The starting design is a 114-residue nanobody, modelled against a DUF2622 domain-containing protein from the Parcubacteria group. It lays its three CDRs across a largely helical patch of the target.

Target sequence: MKSYTVRIELQNSVLGDYEPLHAAMESAGFRKFIISDQGIKYKLPNGEYNISGNFDRATILSLSKNAVTTTNKNAEILVTESSGRTWANLKVIK

Starting nanobody: DVQLQESGGGLVQAGGSLRLSCAASGSINSFLVLGWWRQAPGKEREFVARIIVSSHTELADSVKGRFTISIDSAENTLALQMNRLKPEDTAVYYCFAFGNGLYWGQGTQVTVSS

Computed backbone of the complex, before any changes:
């Protein structure tokens, strides 16, 4: 089981352009949140996504590229296989 | 241009089973993600199940242990086996496919009576 953090920055974007990206990433199996060891969901910063599973980095990049295609925007994409994550000041959700 | 068509919906008594199928106009194995969402009247569409890159499956917590998602490559279909159905499973069920684009079917009604 591997965890991935994906950072996507849409080029030439305005505030609302990230809404279609969020929907496409969610459909592809990514989450906009991370779950703590206590089971609490925290919302990731805009443009950050989480996915876990037995995938390699190339597969995660492919999923991300296809999600970006649905937005009709160019984007910078970074895929990181995470050995752990820690955070401050993320919003708790449901 | 991808077209998806669901079938297998209907009326079933609580505790019963249904099997939904989704036929694709192109090769179903060409998609990166295939799955099912559902929408009950007056509610938002909610995730049910998906298969990522033909191997990794996810199920919503509310259906784990009751529903199974699978691909039949020979028939070129995506299936959702629904067992031990409850009235709260009543909804229109949508097949979706994600690859070069995001595609939805027209939906099939599932109604679970007590």
């Amino acid at each position: 089981m591997k965890s991935y953090t994906v950072r996507i920055e849409l080029q030439n974007s305005v505030l609302g352009d990230y809404e279609p990206l969020h929907a496409a990433m969610e459909s592809a199996g990514f989450r906009k949140f991370i779950i703590s060891d206590q089971g609490i969901k925290y919302k990731l910063p805009n443009g950050e996504y989480n996915i876990s599973g037995n995938f390699d980095r190339a597969t995660i990049l492919s999923l991300s590229k296809n999600a970006v295609t649905t937005t009709n925007k160019n984007a910078e994409i970074l895929v990181t296989e995470s050995s752990g994550r820690t955070w401050a000041n993320l919003k708790v959700i449901k | 241009d991808v077209q998806l068509q669901e079938s297998g919906g209907g009326l079933v008594q609580a505790g019963g089973s249904l099997r939904l199928s989704c036929a694709a106009s192109g090769s179903i194995n060409s998609f990166l993600v295939l799955g099912w969402w559902r929408q009950a009247p007056g509610k938002e569409r909610e995730f049910v199940a998906r298969i990522i890159v033909s191997s990794h499956t996810e199920l919503a917590d509310s259906v784990k242990g009751r529903f199974t998602i699978s691909i039949d490559s020979a028939e070129n279909t995506l299936a959702l086996q629904m067992n031990r159905l409850k009235p709260e499973d009543t909804a229109v069920y949508y097949c979706f496919a994600f690859g070069n684009g995001l595609y939805w079917g027209q939906g099939t009604q599932v109604t679970v009576s007590s």

Numbering runs sequentially along each chain and follows no antibody scheme. In CDR1, Leu32 rests on the target's Leu63 and Asn66, and Val33 on its Ala28. From CDR2, Ile52, Val53 and His56 gather around the target's Phe55, with Ile52 also reaching Leu63 and Val53 reaching Thr59. The binder's Arg50 hydrogen bonds to the backbone of Glu26 and lies against Gly29, close to the like charge of the target's Arg31, which forms a salt bridge with the binder's Glu58. In CDR3, Phe96 and Leu102 meet the target's Ser27, while Phe98 covers Ala28, Asn66 and Ala67.

All structures here are predictions, and the effect of each substitution is inferred from the modelled interface, not measured. Each candidate is built on the best design so far, the parent sequence, and compared with it.

Leu102Glu, in CDR3, underperforms in silico and is set aside. The leucine lies against the target's Ser27, and with glutamate the model cannot place the nanobody reliably. A carboxylate is costly to shield from water, which probably makes it a poor replacement for this nonpolar contact.

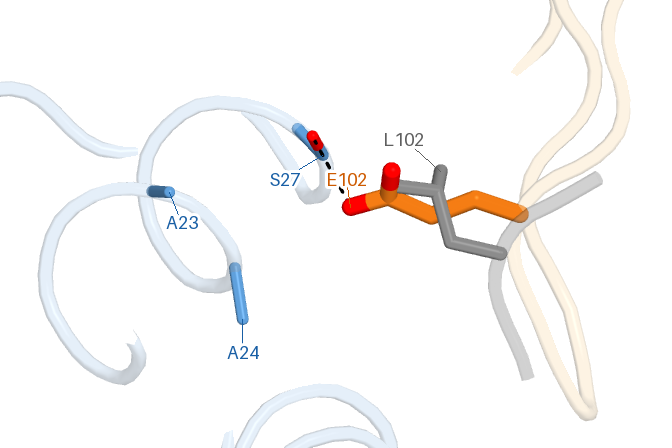
Leu102Glu beside the target's Ala23, Ala24 and Ser27, with the old side chain in gray, the new one in orange and target residues in blue. Only one of the repeated predictions is pictured each time, with dashes for its possible hydrogen bonds; only those that persist from model to model count as bonds in the text.

Val53Thr, in CDR2, leaves predicted binding about the same, so valine stays. Valine touches the target's Phe55 and Thr59, whereas threonine, similar in shape but more polar, only grazes Thr59. Those valine contacts apparently contribute little.

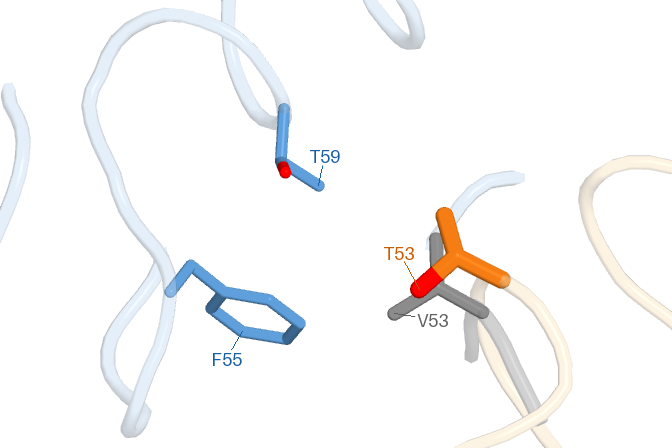
Val53Thr with the target's Phe55 and Thr59.

Phe96Leu, in CDR3, is predicted to improve binding and enters the parent sequence. The ring presses on the target's Ser27, which leucine merely brushes. No new contact explains the gain, though a smaller side chain may let the surfaces settle together more easily.

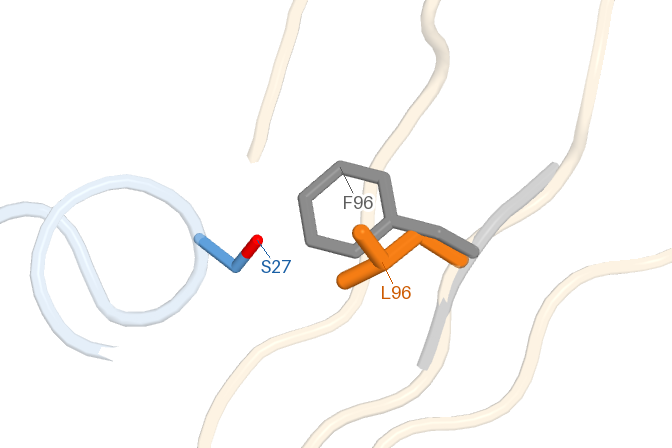
Phe96Leu with the target's Ser27.

Leu32Arg with Phe98Ile is expected to reduce affinity sharply, and the pair is dropped. The original residues flank the target's Asn66, with Leu32 also on Leu63 and Phe98 on Ala28 and Ala67. The candidate has no dependable binding mode. Either a charge beside Leu63 or the altered shape at 98 could be responsible.

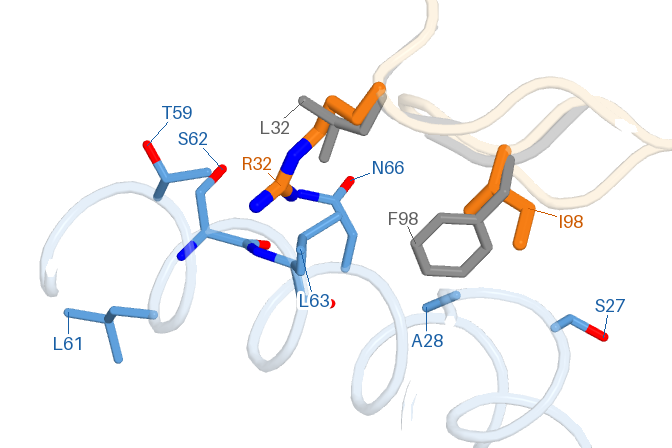
Leu32Arg and Phe98Ile laid onto the earlier pose, with target residues including Ala28, Leu63 and Asn66.

Ser54Arg with Phe98Leu outperforms the parent sequence in silico, and both are carried forward. Position 54, in CDR2, has no persistent target contact with either residue. Leu98 keeps the target's Asn66 but gives up the ring's contacts with Ala28 and Ala67.

The surrounding interface shifts too. The binder's Arg50 now lies against Ala28 and hydrogen bonds to the backbone of Ser27, and Leu32 gains Ser62. Val53 leaves Phe55, Leu102 leaves Ser27, and the binder's Asn100 loses a backbone hydrogen bond to Asn66. Removing the ring may allow this reseating, but this candidate alone cannot divide the credit.

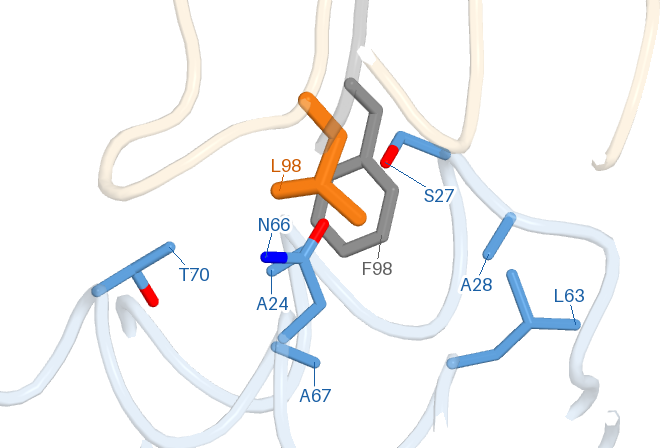
Phe98Leu with target residues including Ala28, Asn66 and Ala67.

Gly101Lys, in CDR3, is expected to enhance affinity and joins the parent sequence. Glycine and lysine alike only skim the target's Thr70. Elsewhere, the binder's Leu102 returns to Ser27 and Leu32 loses Leu63. The lysine's own contacts do not explain the gain, but replacing a flexible glycine might influence how the loop sits.

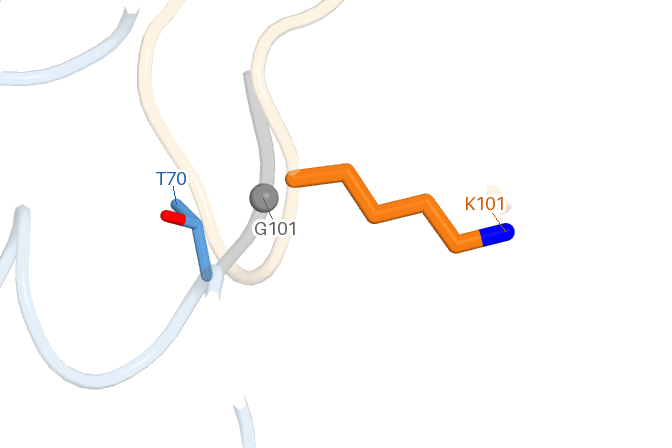
Gly101Lys with the target's Thr70.

Val33Lys with Arg50Leu is predicted to impair binding severely and is not kept. Both original residues touch the target's Ala28, and without them no convincing pose emerges. Lysine brings a charge to a small nonpolar contact, while leucine cannot make arginine's hydrogen bond to the Ser27 backbone, so either could be at fault.

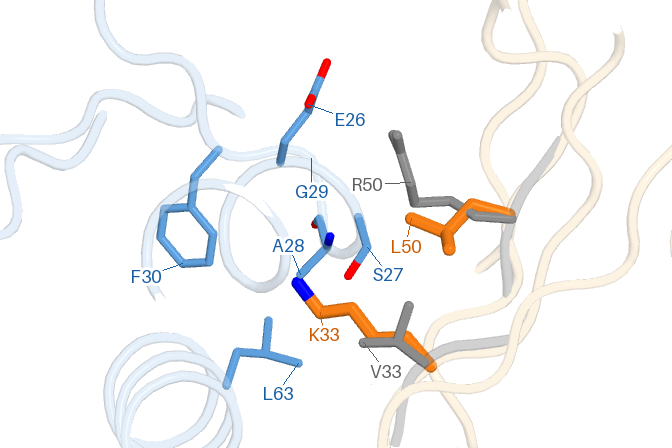
Val33Lys and Arg50Leu laid onto the earlier pose, with target residues including Ser27, Ala28 and Gly29.

Leu32Ile with Leu98Ile underperforms by a wide margin in silico, so both leucines stay. In the parent sequence Leu32 meets the target's Ser62 and Asn66, and Leu98 its Ala24 and Asn66. With isoleucines the placement becomes uncertain. Size and hydrophobicity are essentially unchanged, which suggests that branching next to the backbone fits poorly at one or both sites.

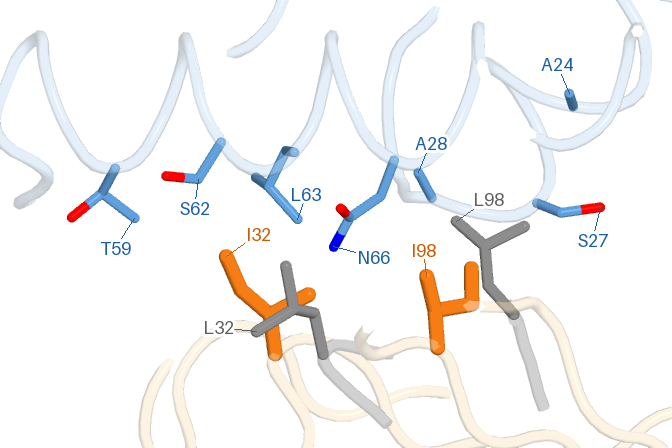
Leu32Ile and Leu98Ile with target residues including Ala24, Ser62 and Asn66.

Arg50Gly with Leu98Val is expected to reduce affinity greatly, and neither is retained. Valine still reaches the target's Ala24 and Asn66, but glycine scarcely meets Ser27 and cannot replace arginine's hydrogen bond or its contact with Ala28. The binder's Gly99 also loses a backbone hydrogen bond to Asn66, Leu96 leaves Ser27, and Leu32 trades Ser62 for Leu63. New contacts from Val33 to Ser27 and from framework Trp37 to Ala23 evidently do not make up for the lost hydrogen bonds and packing.

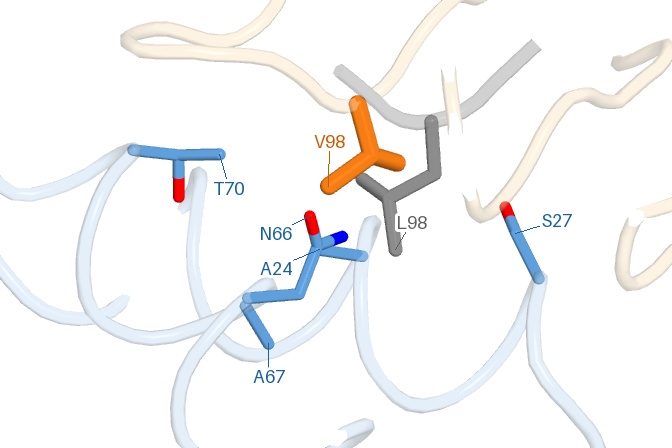
Leu98Val with target residues including Ala24, Ser27 and Asn66.

Arg50Tyr with Gly99His is predicted to impair binding badly, leaving the parent sequence as it is. The original residues hydrogen bond to the target's Ser27 and Asn66, respectively, and the candidate finds no reliable pose. Tyrosine lacks arginine's charge and flexibility, and histidine may crowd the close approach of the CDR3 backbone. Their effects cannot be separated here.

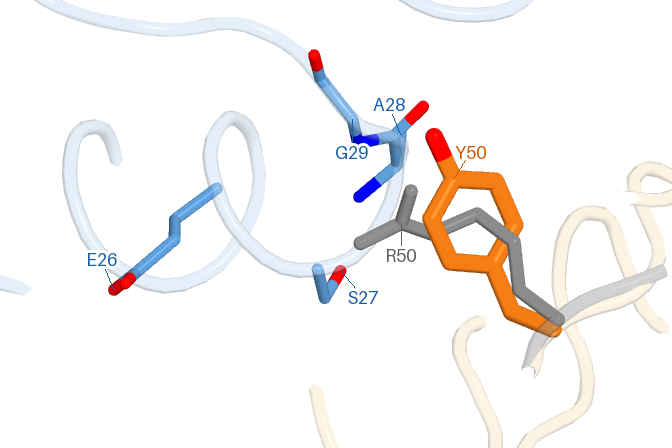
Arg50Tyr laid onto the earlier pose, with the target's Glu26, Ser27, Ala28 and Gly29.

Leu98Phe, a reversion, underperforms heavily in silico, and leucine stays. The ring gives up the target's Ala24, keeps Asn66 and reclaims Ala28 and Ala67. The binder's Arg50 loses both Ala28 and its bond to Ser27, Leu32 moves from Ser62 to Leu63, and the salt bridge between Glu58 and the target's Arg31 returns.

Much of the starting arrangement is thus restored with Arg54 still present, which points to Leu98 as the source of the earlier reseating. Phenylalanine probably occupies space over Ala28 that Arg50 uses to better effect.

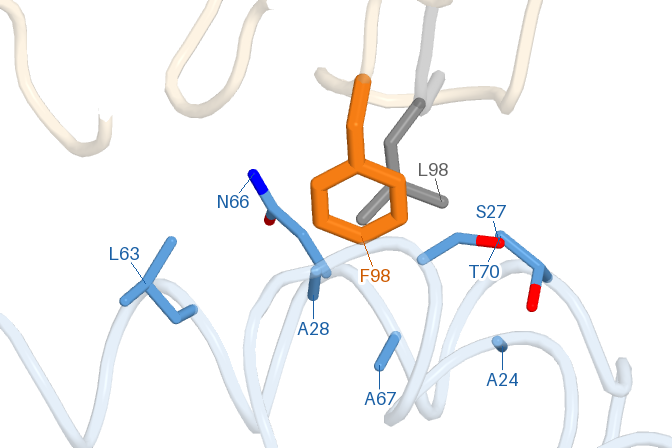
Leu98Phe with target residues including Ala24, Ala28, Asn66 and Ala67.

Arg50Asp is expected to reduce affinity steeply and is discarded. Arginine reaches across the target's Ala28 to the Ser27 backbone, and with aspartate the model settles on no clear pose. Carbonyls exposed at a helix end favor hydrogen bond donors and positive charge, and a short carboxylate offers neither.

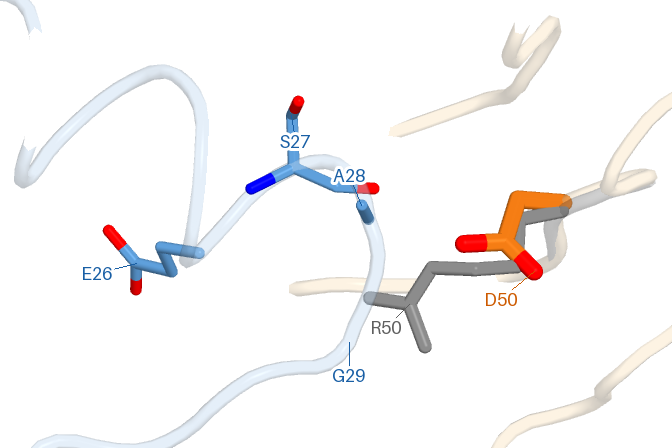
Arg50Asp laid onto the earlier pose, with the target's Glu26, Ser27, Ala28 and Gly29.

With Arg50Met, predicted binding is also greatly impaired, so arginine remains. Methionine is long and flexible enough to mimic the stem that lies on the target's Ala28, yet the docking is again uncertain. This suggests that arginine's charged, hydrogen bonding tip is needed as well as its reach.

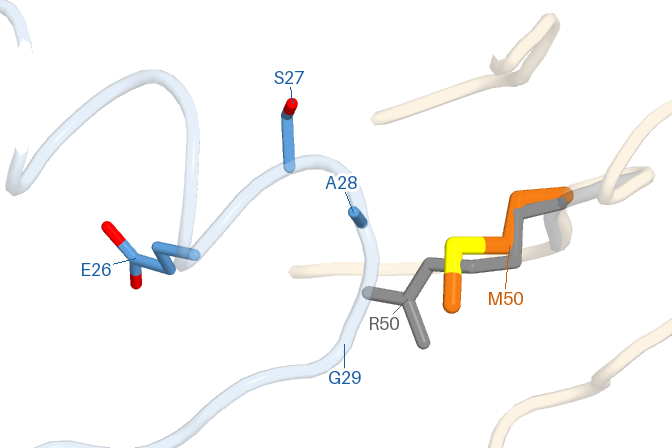
Arg50Met laid onto the earlier pose, with the target's Glu26, Ser27, Ala28 and Gly29.

Leu32Thr underperforms in silico and is not adopted. Threonine stays against the target's Asn66 and adds a hydrogen bond to it, but no longer reaches Ser62. The new bond seems a poor trade for leucine's longer nonpolar surface.

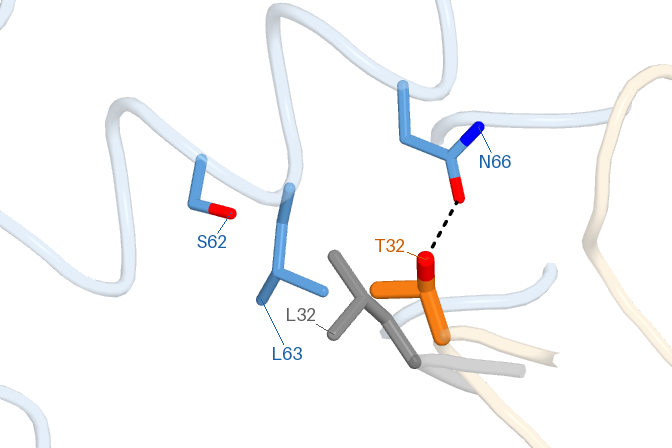
Leu32Thr with the target's Ser62, Leu63 and Asn66.

Ile52Val with Gly99Ser makes no appreciable difference in silico, and the parent sequence stands. Val52 keeps the target's Phe55 and exchanges Leu63 for Ala28, while the binder's Val53 takes up Leu63 and Val33 gains Ser27. Ser99 preserves the backbone hydrogen bond to Asn66. The neighbors seem to cover for the shorter residue at 52, and position 99 has room for a small side chain.

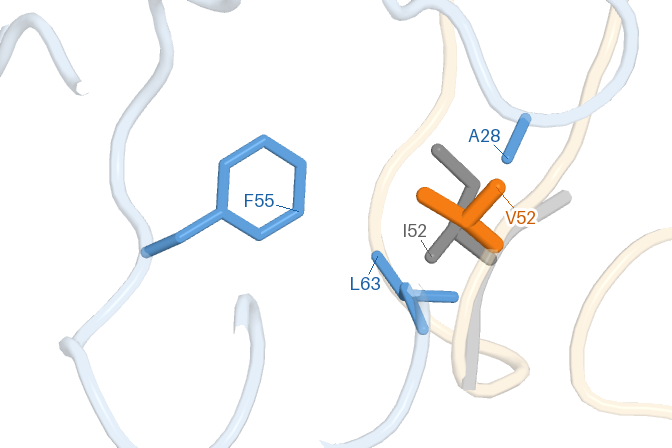
Ile52Val with the target's Ala28, Phe55 and Leu63.

Leu98Arg is predicted to impair binding drastically and is left behind. Leucine sits between the target's Ala24 and Asn66, and arginine yields no trustworthy pose. A long, charged side chain is probably hard to accommodate between these helices, where even phenylalanine appears too bulky.

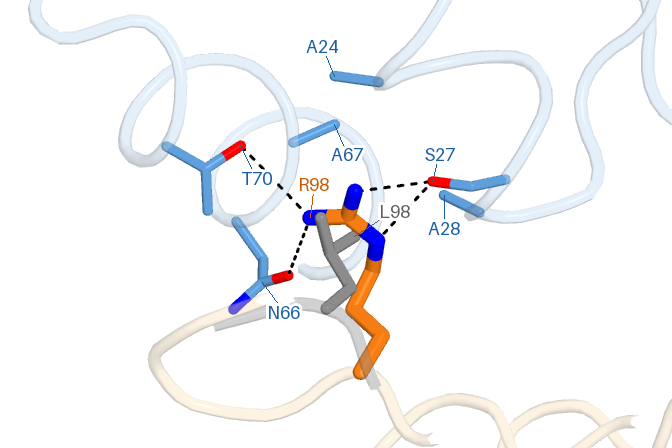
Leu98Arg with target residues including Ala24, Ala28, Asn66 and Ala67.

Leu102Met is expected to leave affinity about unchanged, so leucine is kept. Leucine now touches the target's Ala23 and Ser27, while methionine touches Ala23 and Ala24. The binder's Trp37 moves from Glu26 to Ser27, and Leu32 loses Asn66. Given the earlier glutamate result, this site appears to care more about nonpolar character than exact shape.

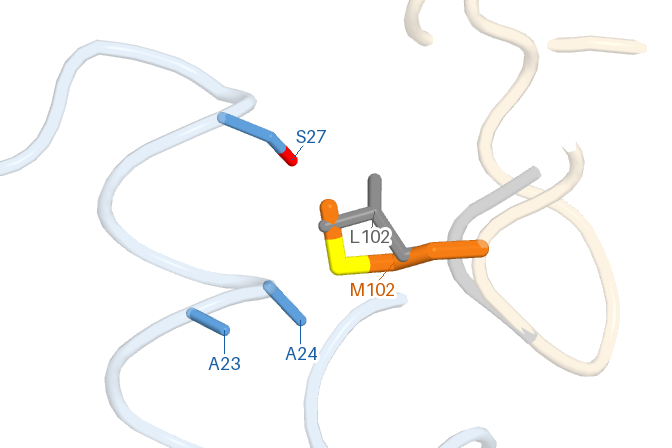
Leu102Met with the target's Ala23, Ala24 and Ser27.

The best design overall is the one reached with Gly101Lys, which also carries Phe96Leu, Ser54Arg and Phe98Leu. It far outperforms the starting nanobody in silico, and its interface is predicted with confidence.

Final nanobody: DVQLQESGGGLVQAGGSLRLSCAASGSINSFLVLGWWRQAPGKEREFVARIIVRSHTELADSVKGRFTISIDSAENTLALQMNRLKPEDTAVYYCLALGNKLYWGQGTQVTVSS

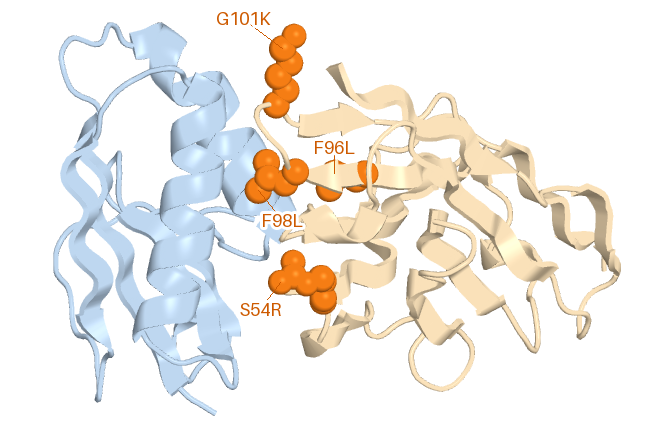
The final complex, with the target in pale blue, the binder in pale orange and the side chains that differ from the start as orange spheres.

The predictions favor a binder that fits medium-sized aliphatic side chains against the target's two helices and secures them with hydrogen bonds involving backbone atoms. The clearest preferences are for Arg50, lying over the target's Ala28 and bonding to the Ser27 backbone, and Leu98, between Ala24 and Asn66. Leu32 suits Ser62 and Asn66, leucine is preferred to phenylalanine at 96 beside Ser27, and either leucine or methionine serves at 102 near Ala23. Glycine or serine at 99 preserves the backbone bond to Asn66.

The binder's Val33 on Ala28 and Trp37 on Glu26 complete that face, while Ile52, Val53 and His56 cover the target's Phe55, Leu63 and Thr59, with some latitude at 52 and 53. Lys101 is favored for reasons the contacts leave unclear, and Arg54 has no demonstrated benefit of its own.

The predictions argue against replacing Arg50, putting phenylalanine or arginine at 98, introducing glutamate at 102, or shortening Leu32 to threonine. Isoleucine or valine at 98 is also suspect, although each appears only alongside another substitution.